Substitutions in an antibody Fv against a HicA family toxin

The target was a type II toxin-antitoxin system HicA family toxin from Actinomycetes, possibly a single domain of it.

Target sequence: MDKDTRKVLQELERQGFAVRISKGGHPMVYKDGVRITTFSGSASDRRSFRNALAPLKRAGFQWPPTR

Starting Fv, with the heavy chain (HC) and light chain (LC) each numbered sequentially: VH: EVQLVQSGAEVKKPGASVKVSCKASGYTFTSEAIHWVRQAPGQGLEWIGGIQPLVDTAFYRRKFQGRVTMTADTSTSTVYMELSSLRSEDTAVYYCARRAKDGQAFAYWGQGTLVTVSS VL: DVQVTQSPSSLSASVGDRVTITCRSSESLVLISGNNALSWYLHKPGKAPQLLIYEASNRASGVPDRFSGSGSGTDFTLTISSLQPEDFATYYCQQTFDPTRTFGQGTKVEIK

Predicted structure:
């Protein structure tokens, strides 16, 4: 798992999402017991990350974090 | 100053329903899920479920699926838990709770609501 | 679902004693961050539960330093280094790894 993907997943956990890794190594992200999205590639893959980010933001994910 | 204030004690007959409220203050109501935990006499803590007001989505422990409904009213910053088809074993103190700002542990708790189910 | 089991179910102790309570999880609680998704609570009759430890080893705000948590993966421990009169209560571990938020069955710490 690359550093950019790890940072996003860590931030998801901090913001109350759950992350499970599939057998194929793909992160599956849950909120409220429901799978919100699955990362099909790394977070540095602009297309994969963009596709995963929209449903996460609709579920309340703040990215980038505003700390 | 996060505060969770619950409705008062209830006495119900078997087969009835109960609706317990939890009014939240001191934070942006839609930013965090509210969870429900109960303790029956002589028993441990039992997680029931939770609701995230932002997306109006509830999630329940399987044991309670079909008997529990959680709703949120953003205009009053209040969450409700309704438990139907009550049995004597549902007699318990019911708590609402919210996670800490960081992580998933429950840092904020309501004062508890005693629900007594008796004939 | 992830299950957690506490040991012992109850114990008797005196003020000043060192008390150790264990919690075992049915699966690893290690998060992507490397932290462990396990918390400890204190509960007294007539009061709301109080968070003591989050993410296995971090004391919650206002919790005295006689309370400490340790462990990783599936095995976790709450230690009270010198039991005080206000510490007689029931203690619960809770996994926060999956949405079910399962609690252990509790450990009652009673005065000897």
């Amino acid at each position: 798992m690359d550093k950019d993907t790890r940072k996003v997943l860590q931030e998801l956990e901090r913001q109350g999402f759950a992350v499970r890794i599939s057998k194929g190594g793909h992160p599956m992200v849950y909120k409220d017991g429901v799978r919100i999205t699955t990362f099909s590639g790394s977070a540095s893959d602009r297309r994969s990350f963009r596709n995963a980010l929209a449903p996460l933001k609709r579920a309340g994910f703040q990215w980038p974090p505003t700390r | 100053e996060v505060q969770l204030v619950q409705s008062g004690a209830e006495v119900k007959k078997p087969g009835a329903s109960v609706k317990v409220s939890c009014k939240a203050s001191g934070y942006t109501f839609t930013s965090e899920a509210i969870h429900w935990v109960r303790q029956a006499p002589g028993q441990g803590l039992e997680w029931i479920g939770g609701i995230q007001p932002l997306v109006d989505t509830a999630f329940y422990r399987r044991k309670f699926q079909g008997r529990v409904t959680m709703t949120a009213d953003t205009s009053t910053s209040t969450v409700y838990m309704e438990l139907s088809s009550l049995r004597s074993e549902d007699t318990a103190v019911y708590y609402c709770a919210r996670r800490a700002k960081d992580g998933q542990a429950f840092a904020y708790w309501g004062q508890g609501t005693l629900v007594t189910v008796s004939s | 679902d992830v299950q957690v089991t506490q040991s012992p179910s109850s114990l008797s102790a005196s003020v000043g004693d060192r008390v150790t309570i264990t919690c075992r999880s049915s699966e690893s609680l290690v998060l992507i961050s490397g932290n462990n998704a396990l918390s400890w609570y204190l509960h007294k009759p007539g009061k709301a539960p109080q968070l003591l430890i989050y993410e296995a080893s971090n004391r919650a705000s206002g919790v005295p330093d006689r309370f400490s948590g340790s462990g990783s993966g599936t095995d976790f421990t709450l230690t009270i280094s010198s039991l005080q009169p206000e510490d007689f209560a029931t203690y619960y571990c809770q996994q926060t790894f999956d949405p079910t938020r399962t609690f252990g069955q509790g450990t009652k710490v009673e005065i000897k």

All structures and binding outcomes below were computational estimates, and none was measured.

The first step, LC I32V in CDR-L1, was predicted to diminish binding. The isoleucine had rested against target L9 and E13 on a helix and target V19 and I21 on a strand, with a hydrogen bond from its backbone to E13. Valine is one carbon shorter and may have filled this site less well, although the variant could not be placed reliably on the target. The starting design remained the template, the best design so far, on which the next step was built.

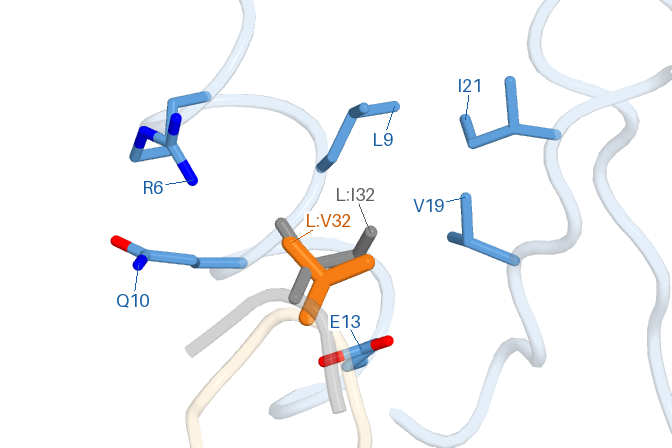
LC I32V near target R6, L9, Q10, E13, V19 and I21, with the old side chain in gray, the new one in orange and target residues in blue. Each close-up shows one of several predicted models, with close polar atoms joined by dashes; the text follows the consensus of the predictions, so the two can differ.

At the preceding position, LC L31G had a strongly negative predicted effect. The leucine had lain against target E13, and no dependable model of the glycine complex emerged. Glycine removes the side chain and frees the backbone, so it may have loosened the loop that presented LC I32. The substitution was dropped.

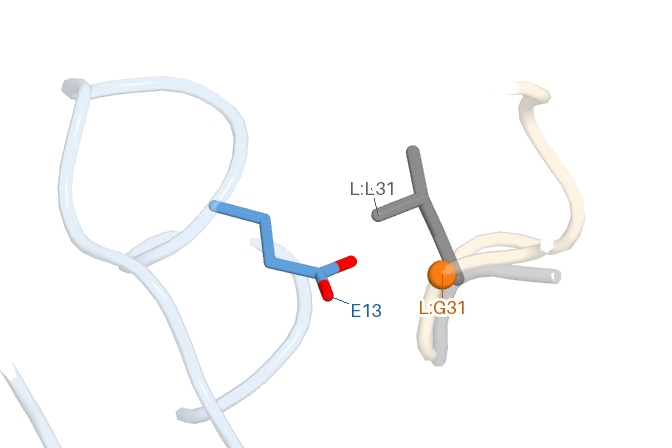
LC L31G beside target E13.

HC L54S in CDR-H2 left predicted binding about the same. The leucine had only grazed target A59 and G60, and the serine made no lasting contact. So marginal an interaction apparently cost little to lose, and the template was unchanged.

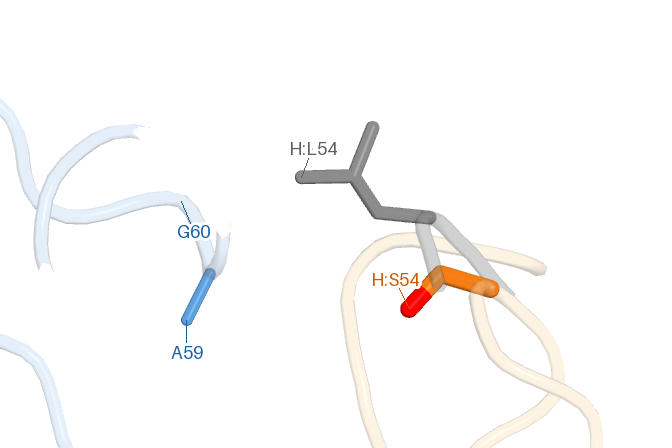
HC L54S with target A59 and G60.

The pair HC Q52L + LC R101K was computed to be favorable. In CDR-H2, the glutamine had only brushed target K31 and D32, whereas the leucine settled against the target strand residues K31 and V34. In CDR-L3, the arginine had lacked a stable contact and the lysine just reached target D32. Nearby, HC L54 gained contact with target A59, and HC T57 and HC F59 with target V34, while LC I32 lost target I21. Leucine plausibly suited the nonpolar surface formed by a valine and the stem of a lysine, but neither substitution was tested alone. Both entered the template.

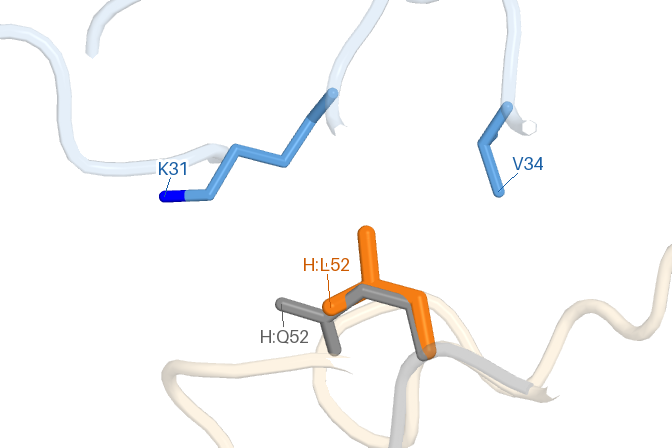
HC Q52L with target K31 and V34, the old binder superimposed on the new pose.

HC T57V + LC D98E produced no clear change in predicted binding. The valine in CDR-H2 touched target V34 as the similarly shaped threonine had. In CDR-L3, the longer glutamate turned a glancing contact with target R20 into close contact and a salt bridge, and the backbone of HC S31 gained a hydrogen bond to target K31. These added interactions brought no evident benefit, and the pair was not retained.

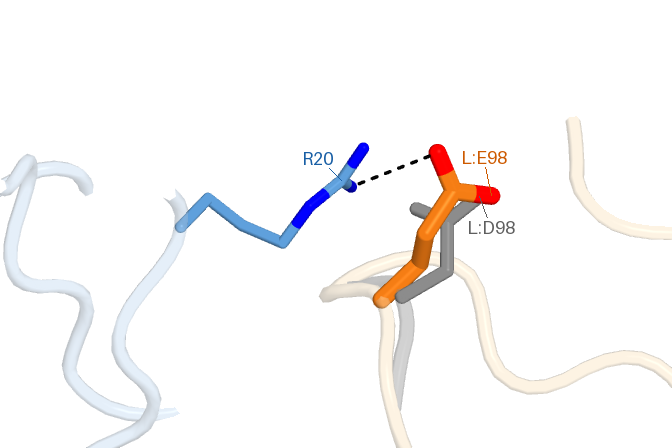
LC D98E next to target R20.

For HC H35R + HC R99W, the predicted effect was negative. The CDR-H1 histidine had lain against target D32 and hydrogen-bonded to it, and the arginine formed a salt bridge there instead. In CDR-H3, the tryptophan replaced a positive charge near target K31, touched target G16 and donated a hydrogen bond to the backbone of target R14. The binder also shifted: HC K101 met target Q15 and approached the like charge of target R14, while HC Q104 moved against R14 and lost its bond to the G16 backbone. The two larger side chains may have forced a poorer overall fit, though their effects could not be separated. Neither was kept.

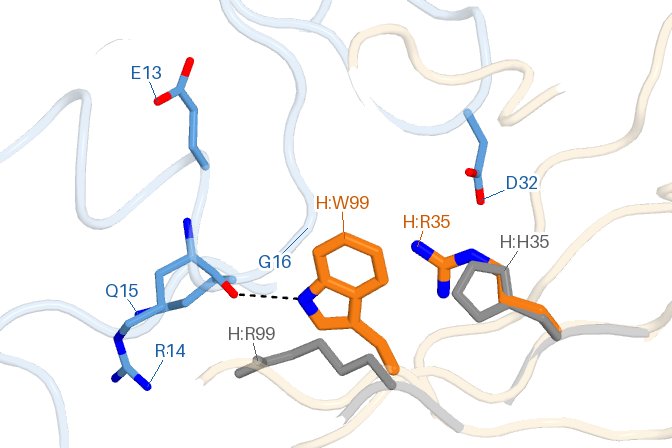
HC H35R + HC R99W with target E13, R14, Q15, G16 and D32, the old binder superimposed on the new pose.

HC L54D + HC F59Q, both in CDR-H2, was predicted to diminish binding sharply. In the template, the leucine had contacted target A59 and the phenylalanine had covered target D32, G33 and V34. The variant's placement was too uncertain for new contacts to be assigned. Making both hydrophobic side chains polar probably removed useful packing, but this step did not show how the loss was divided. The template stayed as it was.

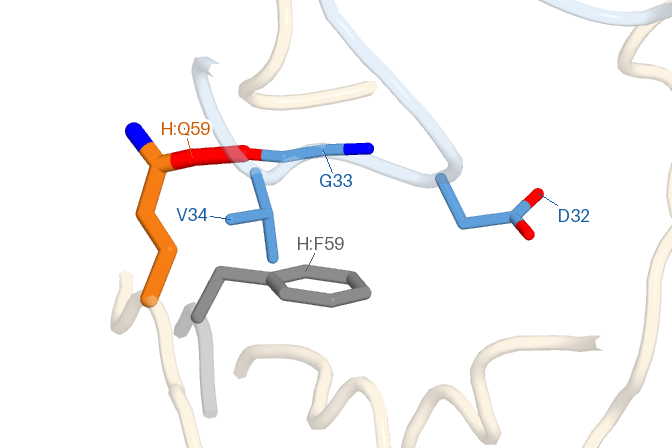
HC F59Q with target D32, G33 and V34.

The next step combined LC I32V + LC P99S and was computed to be neutral. The valine touched target L9, V19 and I21, but lacked the isoleucine's contact with target E13 and its backbone hydrogen bonds to target R6, Q10 and E13. In CDR-L3, the proline had sat against target Y30 and G33, while the serine only skimmed D32 and G33. LC S33 gained contact with target Q10 and a hydrogen bond to E13, and HC F59 lost target V34. Valine had been unfavorable in the first step, so its cost seemed to depend on context, whether the newer template or the accompanying serine. The pair was not carried forward.

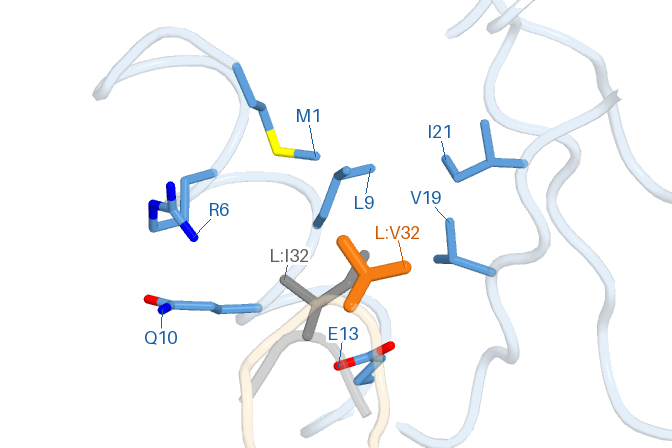
LC I32V among target M1, R6, L9, Q10, E13, V19 and I21.

LC S33Y in CDR-L1 was computed to be unfavorable. The serine's backbone had hydrogen-bonded to target E13, and the tyrosine variant yielded no trustworthy arrangement of the complex. An aromatic ring may have been too bulky so close to the target helix. Serine stayed in the template.

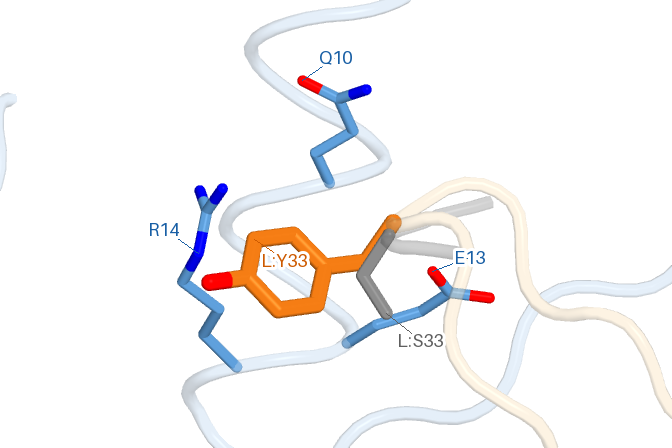
LC S33Y near target Q10, E13 and R14.

On its own, HC F59D had a negative predicted effect. Where the ring had spanned target D32, G33 and V34, the aspartate made only faint contact with D32 and G33. Hydrogen bonds appeared from the HC S31 backbone to target K31 and from LC S33 to target E13, while LC I32 no longer rested on E13. The likely costs were lost nonpolar surface and a carboxylate placed near acidic target D32, so phenylalanine was kept.

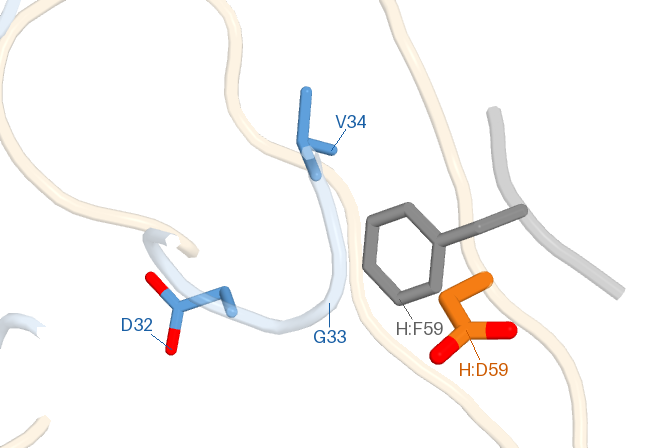
HC F59D beside target D32, G33 and V34.

Predicted binding was essentially unaffected by LC E27I in CDR-L1. The glutamate had formed a salt bridge with target R20, and the isoleucine had no persistent partner. Ion pairs open to water often contribute little net energy, which could explain why this one was dispensable. The template did not change.

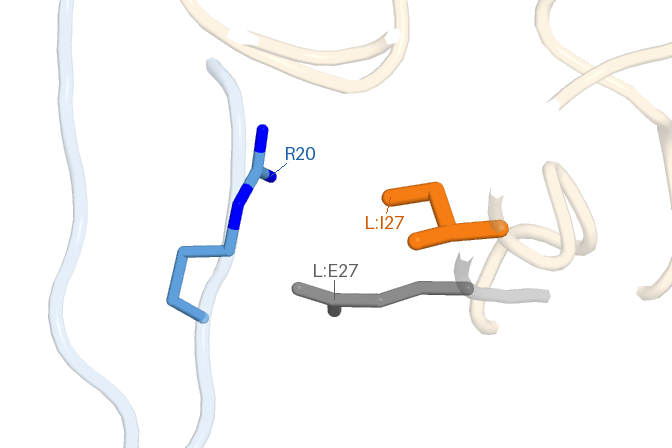
LC E27I with target R20.

The predicted effect of LC D98S was negligible. Aspartate and serine each made only a fleeting contact with target R20. Together with the earlier pair containing glutamate, this suggested that the position had little need for a particular length or charge. The substitution was not adopted.

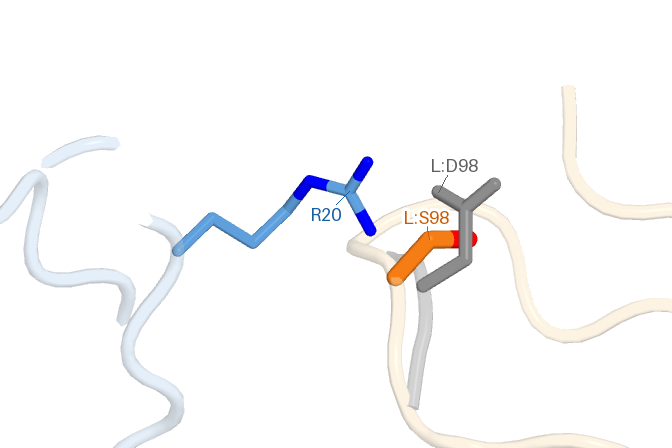
LC D98S with target R20.

HC L54E was predicted neither to boost nor to diminish binding. The glutamate preserved the leucine's contact with target A59 and added a salt bridge to target K31. That lysine also gained a hydrogen bond to the HC S31 backbone and was no longer close to HC R99. The contacts did not explain the absence of a gain, and leucine was retained. Tolerance of serine and glutamate here pointed toward HC F59Q as a source of the earlier pair's large loss, although the shorter aspartate at HC 54 was never tested alone.

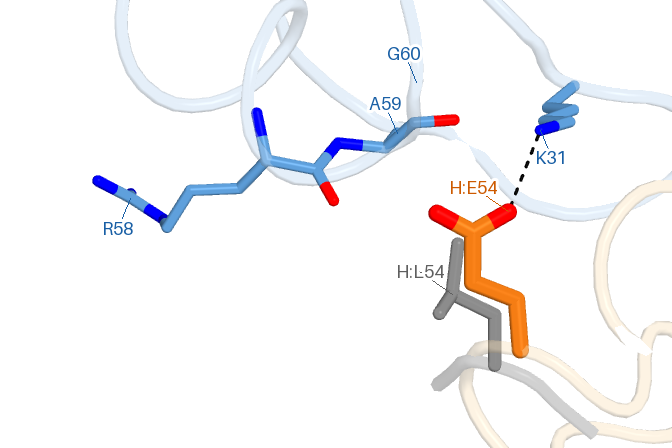
HC L54E near target K31, R58, A59 and G60.

HC R99Q in CDR-H3 was computed to be highly unfavorable. In the template, the arginine was notable only for lying near the like charge of target K31, and the glutamine complex could not be modelled with confidence, so these contacts did not account for the result. In the starting design, however, the arginine had hydrogen-bonded to the backbone of target R14 and Q15. It may have complemented the carbonyl groups at the end of that helix or supported the shape of CDR-H3. It stayed in place.

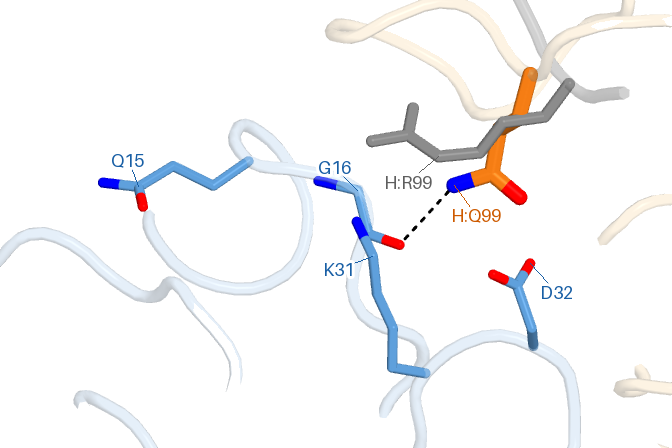
HC R99Q with target Q15, G16, K31 and D32.

LC L31T was predicted to boost binding. The threonine made lighter contact with target E13 than the leucine had, but LC I32 regained target I21, LC S33 added a hydrogen bond to E13, and HC V55 reached target A59. HC F59 lost target V34, and the LC I32 backbone lost its bond to target R6. Given the large predicted loss with glycine, this position may have served mainly to shape CDR-L1, with a compact, beta-branched side chain restraining the loop while letting its neighbors settle. The substitution joined the template.

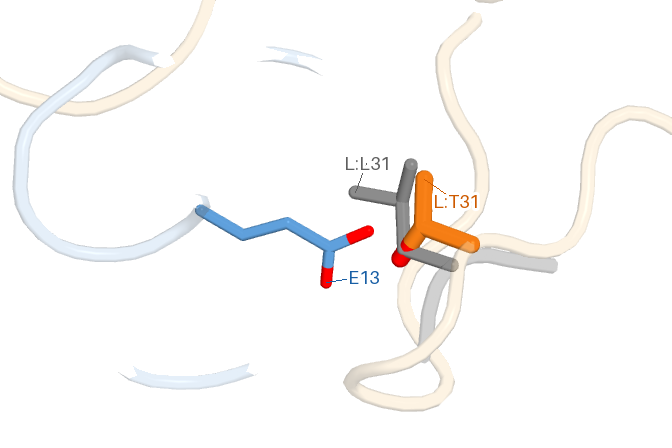
LC L31T beside target E13.

With LC I32S, the predicted effect was strongly negative. The isoleucine's contacts with target L9, E13, V19 and I21 and its backbone bond to E13 gave way to a hydrogen bond to the V19 backbone. Changes extended to the other chain, where HC R99 bonded to the backbone of target R14 and Q15 and lay against Q15. HC A33 lost its hydrogen bond to target D32, HC E32 moved away from that like charge, and HC V55 left target A59. A small polar residue apparently could not replace hydrophobic bulk between the helix and strand, and isoleucine was retained.

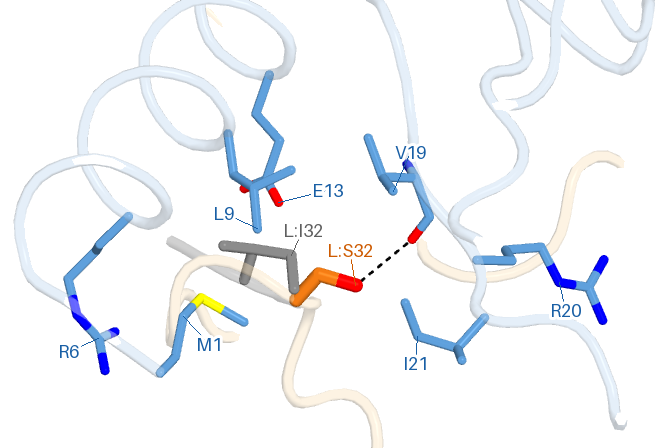
LC I32S among target M1, R6, L9, E13, V19, R20 and I21.

HC A33G in CDR-H1 had a positive predicted effect. The alanine had pressed against target D32 and hydrogen-bonded to it through the backbone, and the glycine kept only the bond. The HC S31 backbone gained a hydrogen bond to target K31 and HC F59 recovered target V34, while LC K101 lost contact with D32. Removing the methyl group may have let the target's K31 and D32 sit more comfortably against the CDR-H1 main chain. The glycine was carried forward.

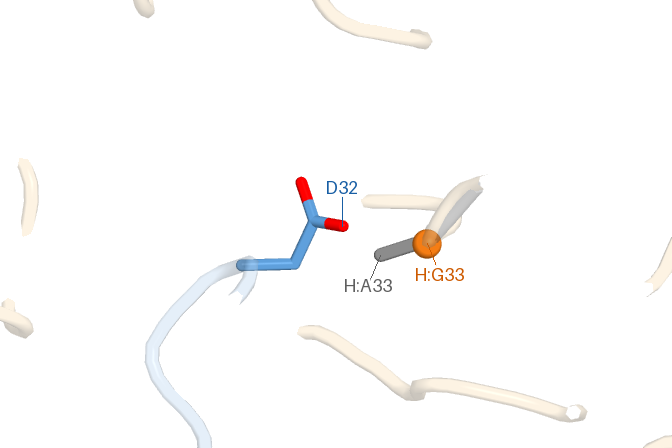
HC A33G next to target D32.

LC F97M in CDR-L3 made little difference to predicted binding. The ring had lain against target R20, whereas the methionine only grazed target V19 and R20. As in the other steps around R20, the closeness of contact seemed to matter little, and the template was left unchanged.

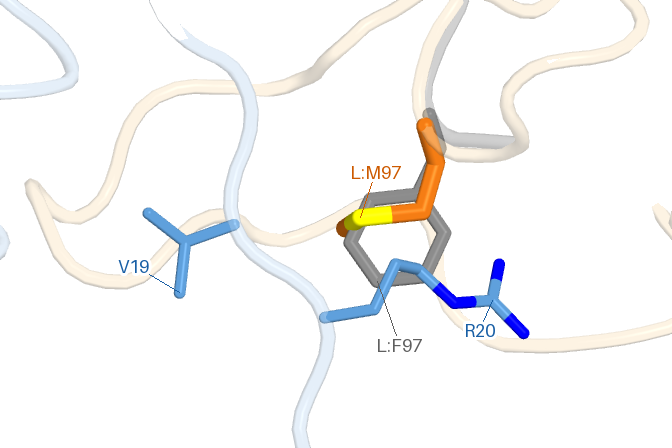
LC F97M with target V19 and R20.

The best design overall carried HC A33G + HC Q52L + LC L31T + LC R101K. It was predicted to bind far better than the starting design, and its interface was modelled with confidence.

Final sequence: VH: EVQLVQSGAEVKKPGASVKVSCKASGYTFTSEGIHWVRQAPGQGLEWIGGILPLVDTAFYRRKFQGRVTMTADTSTSTVYMELSSLRSEDTAVYYCARRAKDGQAFAYWGQGTLVTVSS VL: DVQVTQSPSSLSASVGDRVTITCRSSESLVTISGNNALSWYLHKPGKAPQLLIYEASNRASGVPDRFSGSGSGTDFTLTISSLQPEDFATYYCQQTFDPTKTFGQGTKVEIK

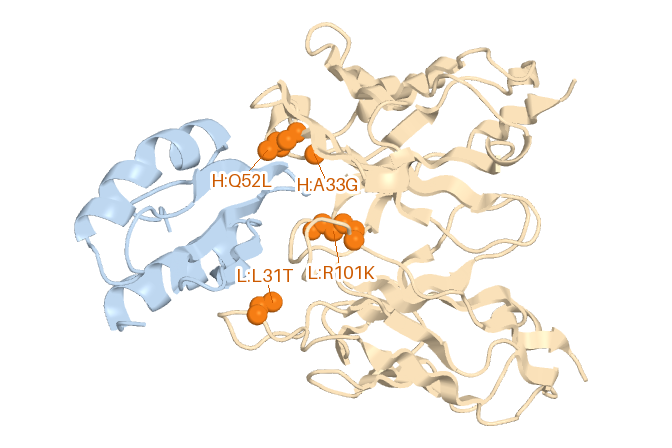
The whole final complex, with the target in pale blue, the binder in pale orange and the side chains that differ from the start as orange spheres.

Taken together, the predictions favored hydrophobic contact with two regions of the target. At the patch formed by target L9, V19 and I21, they favored a branched aliphatic residue at LC 32, preferably isoleucine, flanked by threonine at LC 31 and a small serine at LC 33 that hydrogen-bonded to target E13. Along target K31 to V34, they favored phenylalanine at HC 59, glycine at HC 33, and leucine at HC 52 together with lysine at LC 101. Target D32 was held there by hydrogen bonds from the HC G33 backbone and from HC H35, a residue varied only as part of a pair. Between the two regions, arginine was preferred at HC 99, against target G16, despite the nearby positive charge of target K31.

HC 54 and the positions facing target R20 (LC 27, 97 and 98) were more permissive, and variants with added salt bridges there showed no predicted gain. The predictions argued against glycine at LC 31, a small polar residue at LC 32, a bulky ring at LC 33, a polar or acidic residue at HC 59, glutamine at HC 99, and enlarging HC 35 and HC 99 together.